# A two-helix minibinder against a molybdopterin dinucleotide-binding domain

A binder at this site must cover exposed hydrophobic side chains while accommodating nearby charges of both signs. The target is a molybdopterin dinucleotide-binding domain-containing protein from Archaeoglobales, and the binder has 68 residues. All structures and outcomes here are computed predictions, not measurements.

Target: MKFGKFIKRVTIEVIVARNSHQGEAAENKFSDEFLQNSAVLYLHPDYAKEMGFKEGDVVELESDEKTIRVKVAYSDTAPEKGGLMPNSIFSNYFVEGNMKKFEAAISPSTGDVTKVEEILLSDTK

Starting binder: SMAMELRTIVLTLADMYKAADRRLRRTSSRREAAESRATMRKLLIIGDIFTDLLERAERAEAIRNGLN

Co-folded model of the target and the binder:
């Protein structure tokens, strides 16, 4: 079934970076742009290619009935069989602040990455 | 382009399938479960047709770009 690659969900372990506030964005780390750029999932290139994801692709992450859309970026420091996210409003949507990791189902998606505002509005419910 | 439009259609069908699957997993209603399963079956058929069209369109674009 050719459609299967678009609907299959792969469960991965996502590691949340404890010091995601590294210096490359220090001058703008509280700007709306900085916060929004944290809607990213880092994958090791070999693992991403195995799953069929390219850098810049939008993917859905689902955990515990919550979903977000994030952009894929390649990183050689990402786990060989998992993902890495910066510590941000996006990762904290799935886990509370001192937790280091969570399981999520990853699948291809369309549209824009989830906006910071969508996370903030969902917290009022 | 036709391939880009077909890719959007295929991903939209996939999102609809995943939404029906989430509804199936959450429901306690036998009627809603049957409706969700029926929707998923239809989306598999339609999705496979459009995925084939997408692959054909992508191949045609690759050939044209390789000739230019």
């Amino acid at each position: 079934m050719k459609f299967g690659k678009f609907i299959k969900r792969v469960t991965i372990e996502v590691i949340v970076a404890r010091n995601s506030h590294q210096g490359e964005a220090a001058e703008n780390k509280f700007s709306d742009e900085f916060l929004q750029n944290s809607a990213v999932l880092y994958l090791h290139p070999d693992y991403a290619k195995e799953m069929g994801f390219k850098e810049g692709d939008v993917v859905e992450l689902e955990s515990d009935e919550k979903t977000i859309r994030v952009k894929v970026a390649y990183s050689d420091t990402a786990p060989e069989k998992g993902g890495l996210m910066p510590n941000s409003i996006f990762s904290n949507y799935f886990v509370e602040g001192n937790m280091k990791k969570f399981e999520a189902a990853i699948s291809p998606s369309t549209g824009d990455v989830t906006k910071v505002e969508e996370i903030l509005l969902s917290d009022t419910k | 382009s036709m391939a880009m439009e077909l890719r959007t259609i295929v991903l939209t069908l996939a999102d609809m399938y995943k939404a029906a699957d989430r509804r199936l997993r959450r429901t306690s209603s036998r009627r809603e479960a049957a409706e969700s399963r029926a929707t998923m079956r239809k989306l598999l058929i339609i999705g496979d047709i459009f995925t084939d069209l997408l692959e054909r369109a992508e191949r045609a674009e690759a050939i044209r770009n390789g000739l230019n």

Binder helix 1 runs from the target's Phe3 and Phe6 toward its acidic Glu60, Glu62 and Glu65. Helix 2 meets the target's N-terminus. Each mutant is built on the best design so far, the incumbent, and compared with it. Swaps always refer to the binder.

## The N-terminal patch and helix 1

For the mutant with threonine 8 to aspartate and aspartate 48 to glutamate, the model predicts better binding. On helix 1, Asp8 gains a hydrogen bond to the target's Thr110. On helix 2, the longer Glu48 keeps the contact with target Met1 and the backbone hydrogen bonds to Lys2 and Phe3, and also rests against Lys2. Either could help, and both enter the incumbent.

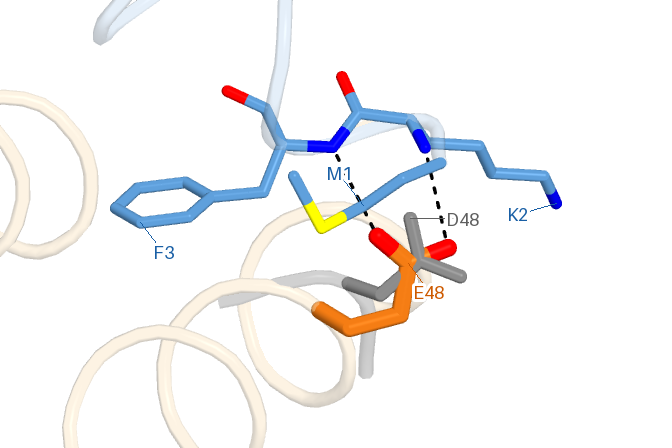
Aspartate 48 to glutamate beside target Met1, Lys2 and Phe3, with the old side chain gray, the new one orange and the target blue. Only one of the repeated predictions is pictured each time, with dashes for its possible hydrogen bonds; the text goes by what most predictions agree on, which may be fewer bonds.

Valine 10 to tryptophan with aspartate 21 to tyrosine, versus the incumbent: a large predicted advantage to the incumbent. Trp10 still meets the target's Phe3 and Phe6, but Tyr21 trades a salt bridge with target Arg9 for contacts with target Lys8, Glu50 and Met51. The binder moves and Asp8 loses its hydrogen bond, suggesting that the added bulk fits poorly.

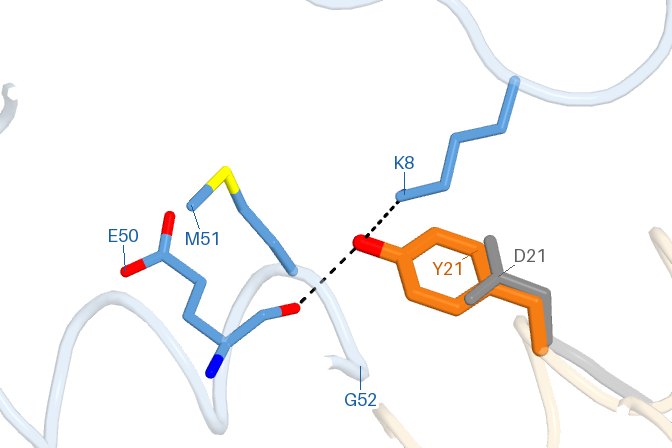
Aspartate 21 to tyrosine near target Lys8, Glu50 and Met51, with the old binder laid onto the new pose.

I'd call arginine 22 to phenylalanine with arginine 26 to lysine a heavy loser for predicted binding. The model cannot place this mutant reliably. In the incumbent, Arg22 pairs with target Glu60 and Arg26 lies against Glu65. Phenylalanine cannot form that salt bridge, a plausible but unisolated cause.

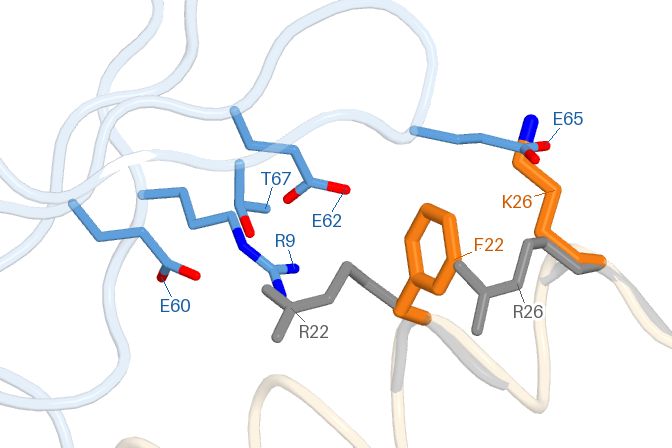
Arginine 22 to phenylalanine and arginine 26 to lysine, overlaid on the earlier pose near target Glu60, Glu62 and Glu65.

Our model suggests that leucine 13 to glutamate with leucine 43 to methionine greatly hinders recognition. No dependable complex emerges. Leu13 on helix 1 normally covers the target's Phe3, which Leu43 on helix 2 only grazes, so a charge beside that ring is the likelier problem.

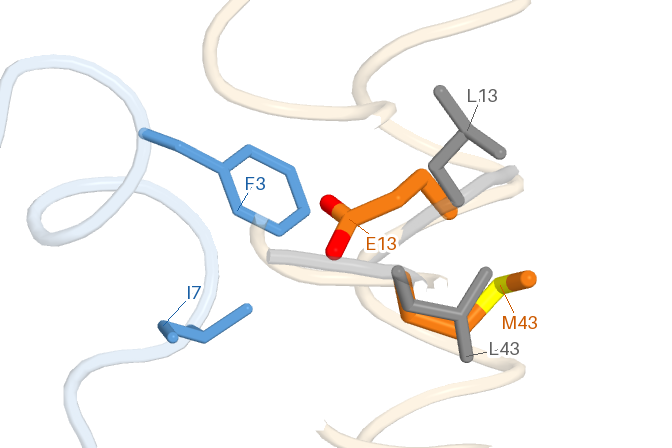
Leucine 13 to glutamate and leucine 43 to methionine, overlaid on the earlier pose near target Phe3 and Ile7.

## Helix 2 and the 108–110 segment of the target

Given aspartate 15 to arginine and glutamate 48 to isoleucine, the model expects greatly diminished binding. Asp15 sits near the like-charged target Glu60 but hydrogen-bonds to Ser109, whereas Arg15 finds no lasting partner. Ile48 has no carboxylate for the N-terminal backbone and ends up against target Leu35 in another binding arrangement.

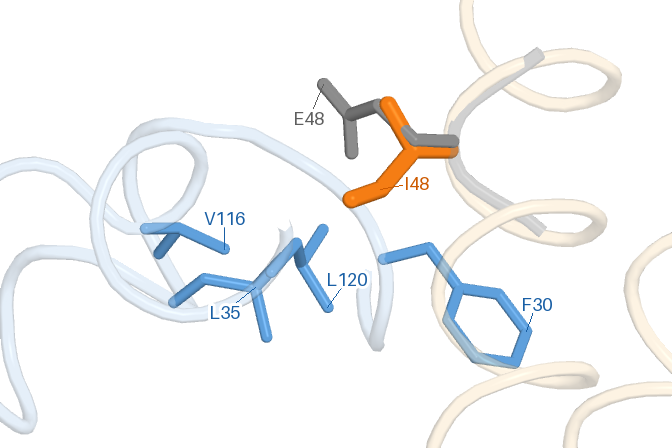
Glutamate 48 to isoleucine near target Phe30, Leu35, Val116 and Leu120, with the old binder laid onto the new pose.

With aspartate 8 to histidine and glutamate 48 to threonine, predicted binding worsens. His8 preserves the hydrogen bond to target Thr110, but the short Thr48 only brushes Phe3 and loses both backbone hydrogen bonds. Binder Leu44 also leaves target Met1. The contacts point to position 48 as the main cost.

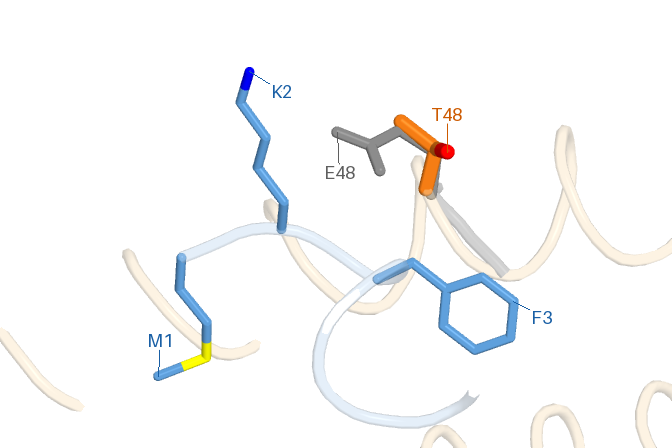
Glutamate 48 to threonine beside target Met1, Lys2 and Phe3.

For threonine 51 to alanine with arginine 56 to glutamate, both on helix 2, predicted binding is better. Ala51 still meets target Lys2 and Phe3, and position 56 has no lasting target contact before or after. Binder Asp15 and Asp52 settle against target Ser109 and Lys2, respectively, while Glu55 loses a salt bridge to target Lys5. A smaller residue 51 may allow closer seating, though the charge reversal could also contribute. Both swaps are kept.

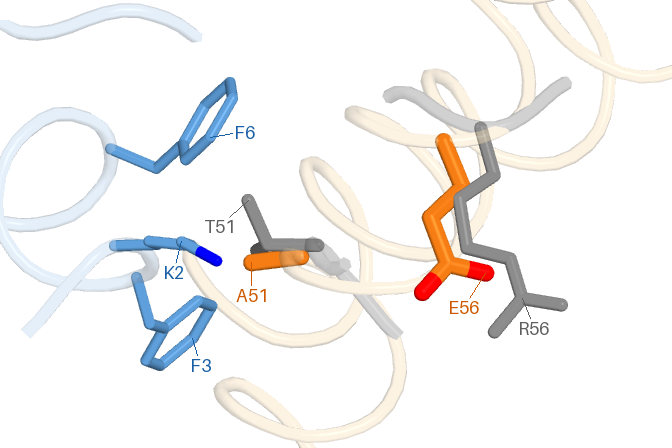
Threonine 51 to alanine and arginine 56 to glutamate, shown with target Lys2, Phe3 and Phe6.

Leucine 11 to tyrosine with arginine 25 to leucine, against the incumbent: the prediction strongly favors the incumbent. Leu11 nestles among target Phe6, Pro108, Ser109 and Thr110. The larger Tyr11 loses Pro108, and neighboring Asp8 and Asp15 lose their hydrogen bonds. Farther along helix 1, Leu25 gives up the salt bridge to target Glu62.

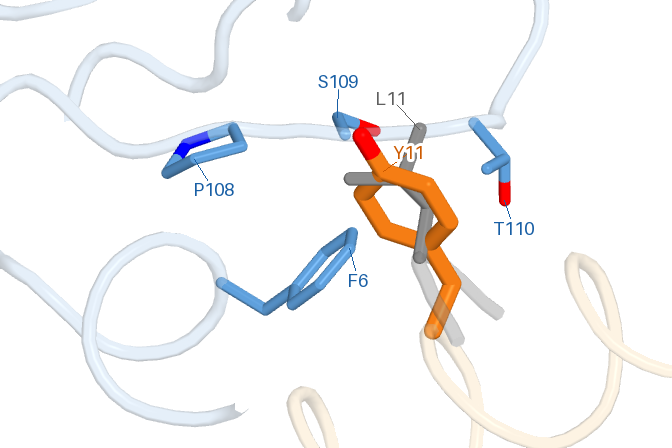
Leucine 11 to tyrosine among target Phe6, Pro108, Ser109 and Thr110.

## Arg9 and the acidic patch

I'd call arginine 7 to glutamine with aspartate 21 to glycine a major predicted loss. Arg7 gives up only a glancing contact with target Phe6. Gly21 removes the salt bridge to target Arg9 and may loosen helix 1. Asp15 also replaces Asp8 as the partner of target Thr110.

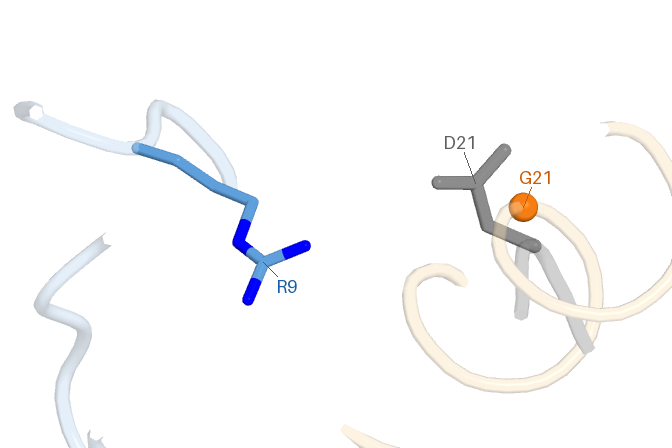
Aspartate 21 to glycine beside target Arg9.

Our model suggests that arginine 26 to tyrosine with isoleucine 63 to alanine enhances recognition. Arg26 only leans on target Glu65, whereas Tyr26 lies against both Asp64 and Glu65 and hydrogen-bonds to the Asp64 backbone. Position 63 on helix 2 stays off the interface, making tyrosine the likelier contributor. Both swaps join the incumbent.

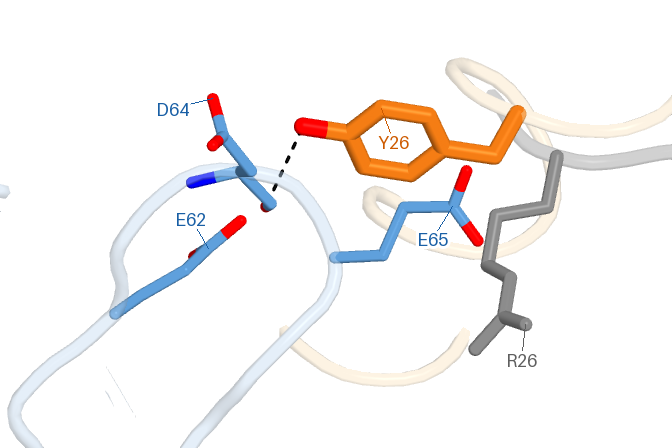
Arginine 26 to tyrosine beside target Glu62, Asp64 and Glu65.

## Polar contacts on both helices

Given aspartate 21 to glutamine and glutamate 48 to tyrosine, expected binding is sharply diminished. The model settles on no trustworthy placement. The swaps remove the carboxylates that hold target Arg9 and the N-terminal backbone, and either loss might be responsible.

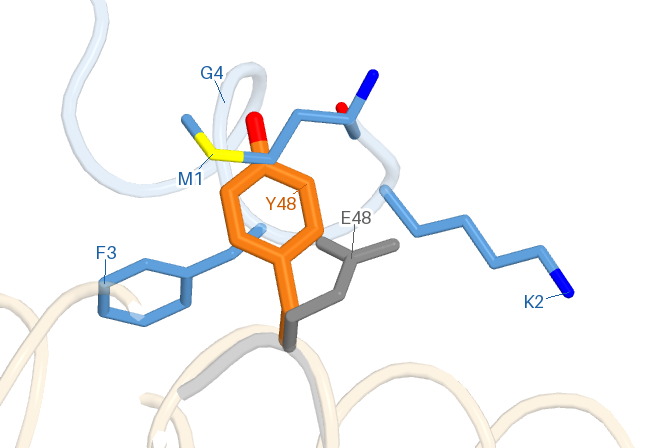
Glutamate 48 to tyrosine, overlaid on the earlier pose near target Met1, Lys2, Phe3 and Gly4.

With tyrosine 26 to phenylalanine and glutamate 48 to leucine, predicted binding falls steeply. Again the placement is uncertain. Phe26 lacks the hydroxyl suited to the target's Asp64 backbone, and the Leu48 side chain cannot hydrogen-bond to the backbone of Lys2 and Phe3.

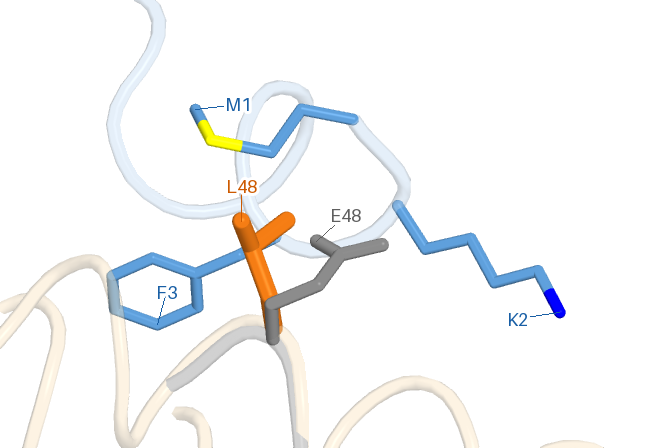
Glutamate 48 to leucine, overlaid on the earlier pose near target Met1, Lys2 and Phe3.

For arginine 25 to leucine with glutamate 55 to tyrosine, the modelled interface binds far worse. Leu25 again forfeits target Glu62, while Tyr55 touches target Lys2 without the former salt bridge. Binder Asp8 and Lys18 also lose hydrogen bonds to target Thr110 and Arg9, so the disturbance spreads.

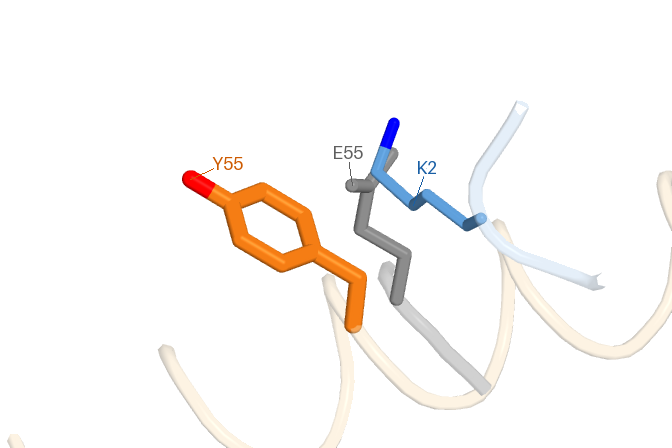
Glutamate 55 to tyrosine beside target Lys2.

## The Phe6 pocket and its neighbors

Leucine 11 to isoleucine with alanine 51 to lysine, versus the incumbent: a wide predicted margin for the incumbent. No reliable complex is found. Isoleucine branches closer to the backbone and may fit poorly between target Phe6 and Pro108, while lysine brings bulk and like charge toward target Lys2.

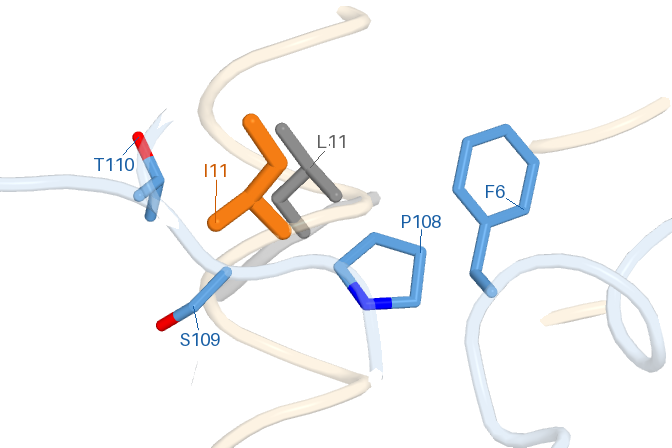
Leucine 11 to isoleucine, overlaid on the earlier pose among target Phe6, Pro108, Ser109 and Thr110.

I'd call leucine 11 to glutamine with arginine 22 to tyrosine a large predicted setback. Polar Gln11 retains only target Thr110, and Asp8 and Asp15 lose their hydrogen bonds. Tyr22 reaches the target's Glu65 backbone, but that apparently does not offset the vacated pocket and the lost salt bridges to Glu60 and Glu62.

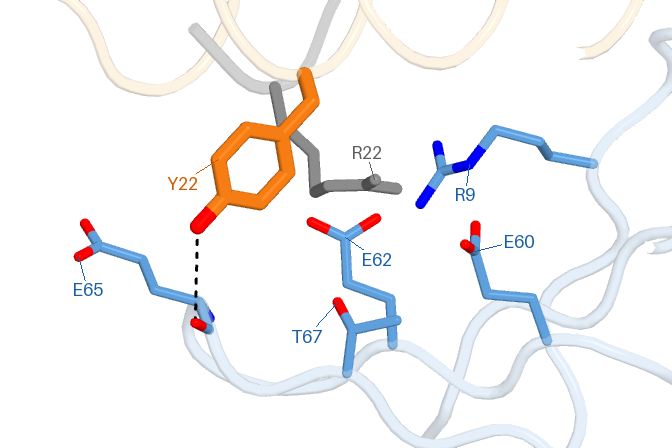
Arginine 22 to tyrosine near target Arg9, Glu60, Glu62, Glu65 and Thr67.

Our model suggests that aspartate 8 to threonine with lysine 18 to arginine hinders recognition. Thr8 only skims target Thr110. Arg18, midway along helix 1, keeps the links to target Glu60 and Pro108 and gains one to the Phe6 backbone, but loses hydrogen bonds to Arg9 and Ser107. The Asp21 salt bridge also disappears, perhaps because the larger side chain displaces target Arg9.

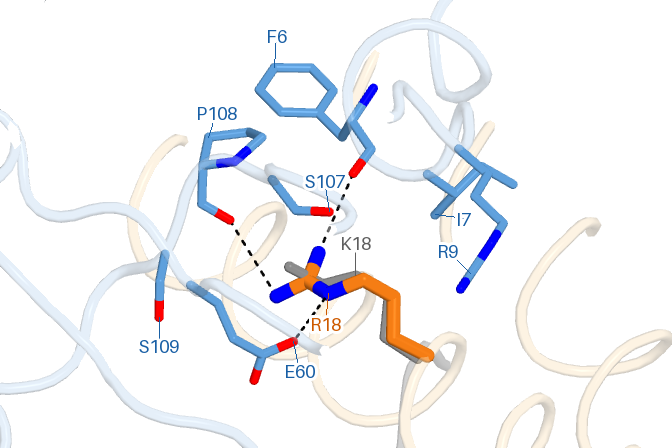
Lysine 18 to arginine among target Phe6, Arg9, Glu60, Ser107 and Pro108.

## What this target wants

The best design carries Asp8, Tyr26, Glu48, Ala51, Glu56 and Ala63. It has a confidently modelled interface and is predicted to bind far better than the start.

Final binder: SMAMELRDIVLTLADMYKAADRRLRYTSSRREAAESRATMRKLLIIGEIFADLLEEAERAEAARNGLN

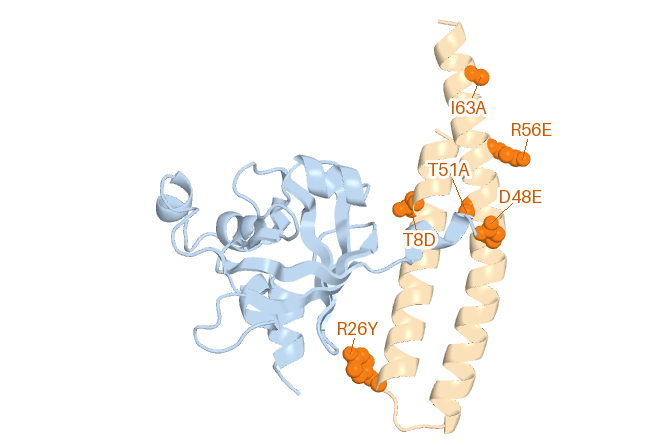
The final complex, with the target pale blue, the binder pale orange and side chains that differ from the start as orange spheres.

Because swaps come in pairs, preferences at single positions remain inferences. The predictions favor a hydrophobic center, with binder Val10, Leu13, Ala14 and Leu44 around target Phe3, Tyr17 against Ile7, and Leu11 between Phe6 and Pro108.

Along helix 1, they favor hydrogen-bonding residues at 8 and 15 for target Thr110 and Ser109, and aspartate at 21 for Arg9. Lys18, Arg22 and Arg25 answer target Glu60 and Glu62, and Tyr26 reaches the Asp64 backbone. On helix 2, they favor glutamate at 48 for the N-terminal backbone, a small residue at 51, and acids at 52 and 55 for target Lys2.

They argue against putting charge or extra bulk in the hydrophobic center, reshaping Leu11, or replacing salt-bridging and backbone-binding side chains with nonpolar ones.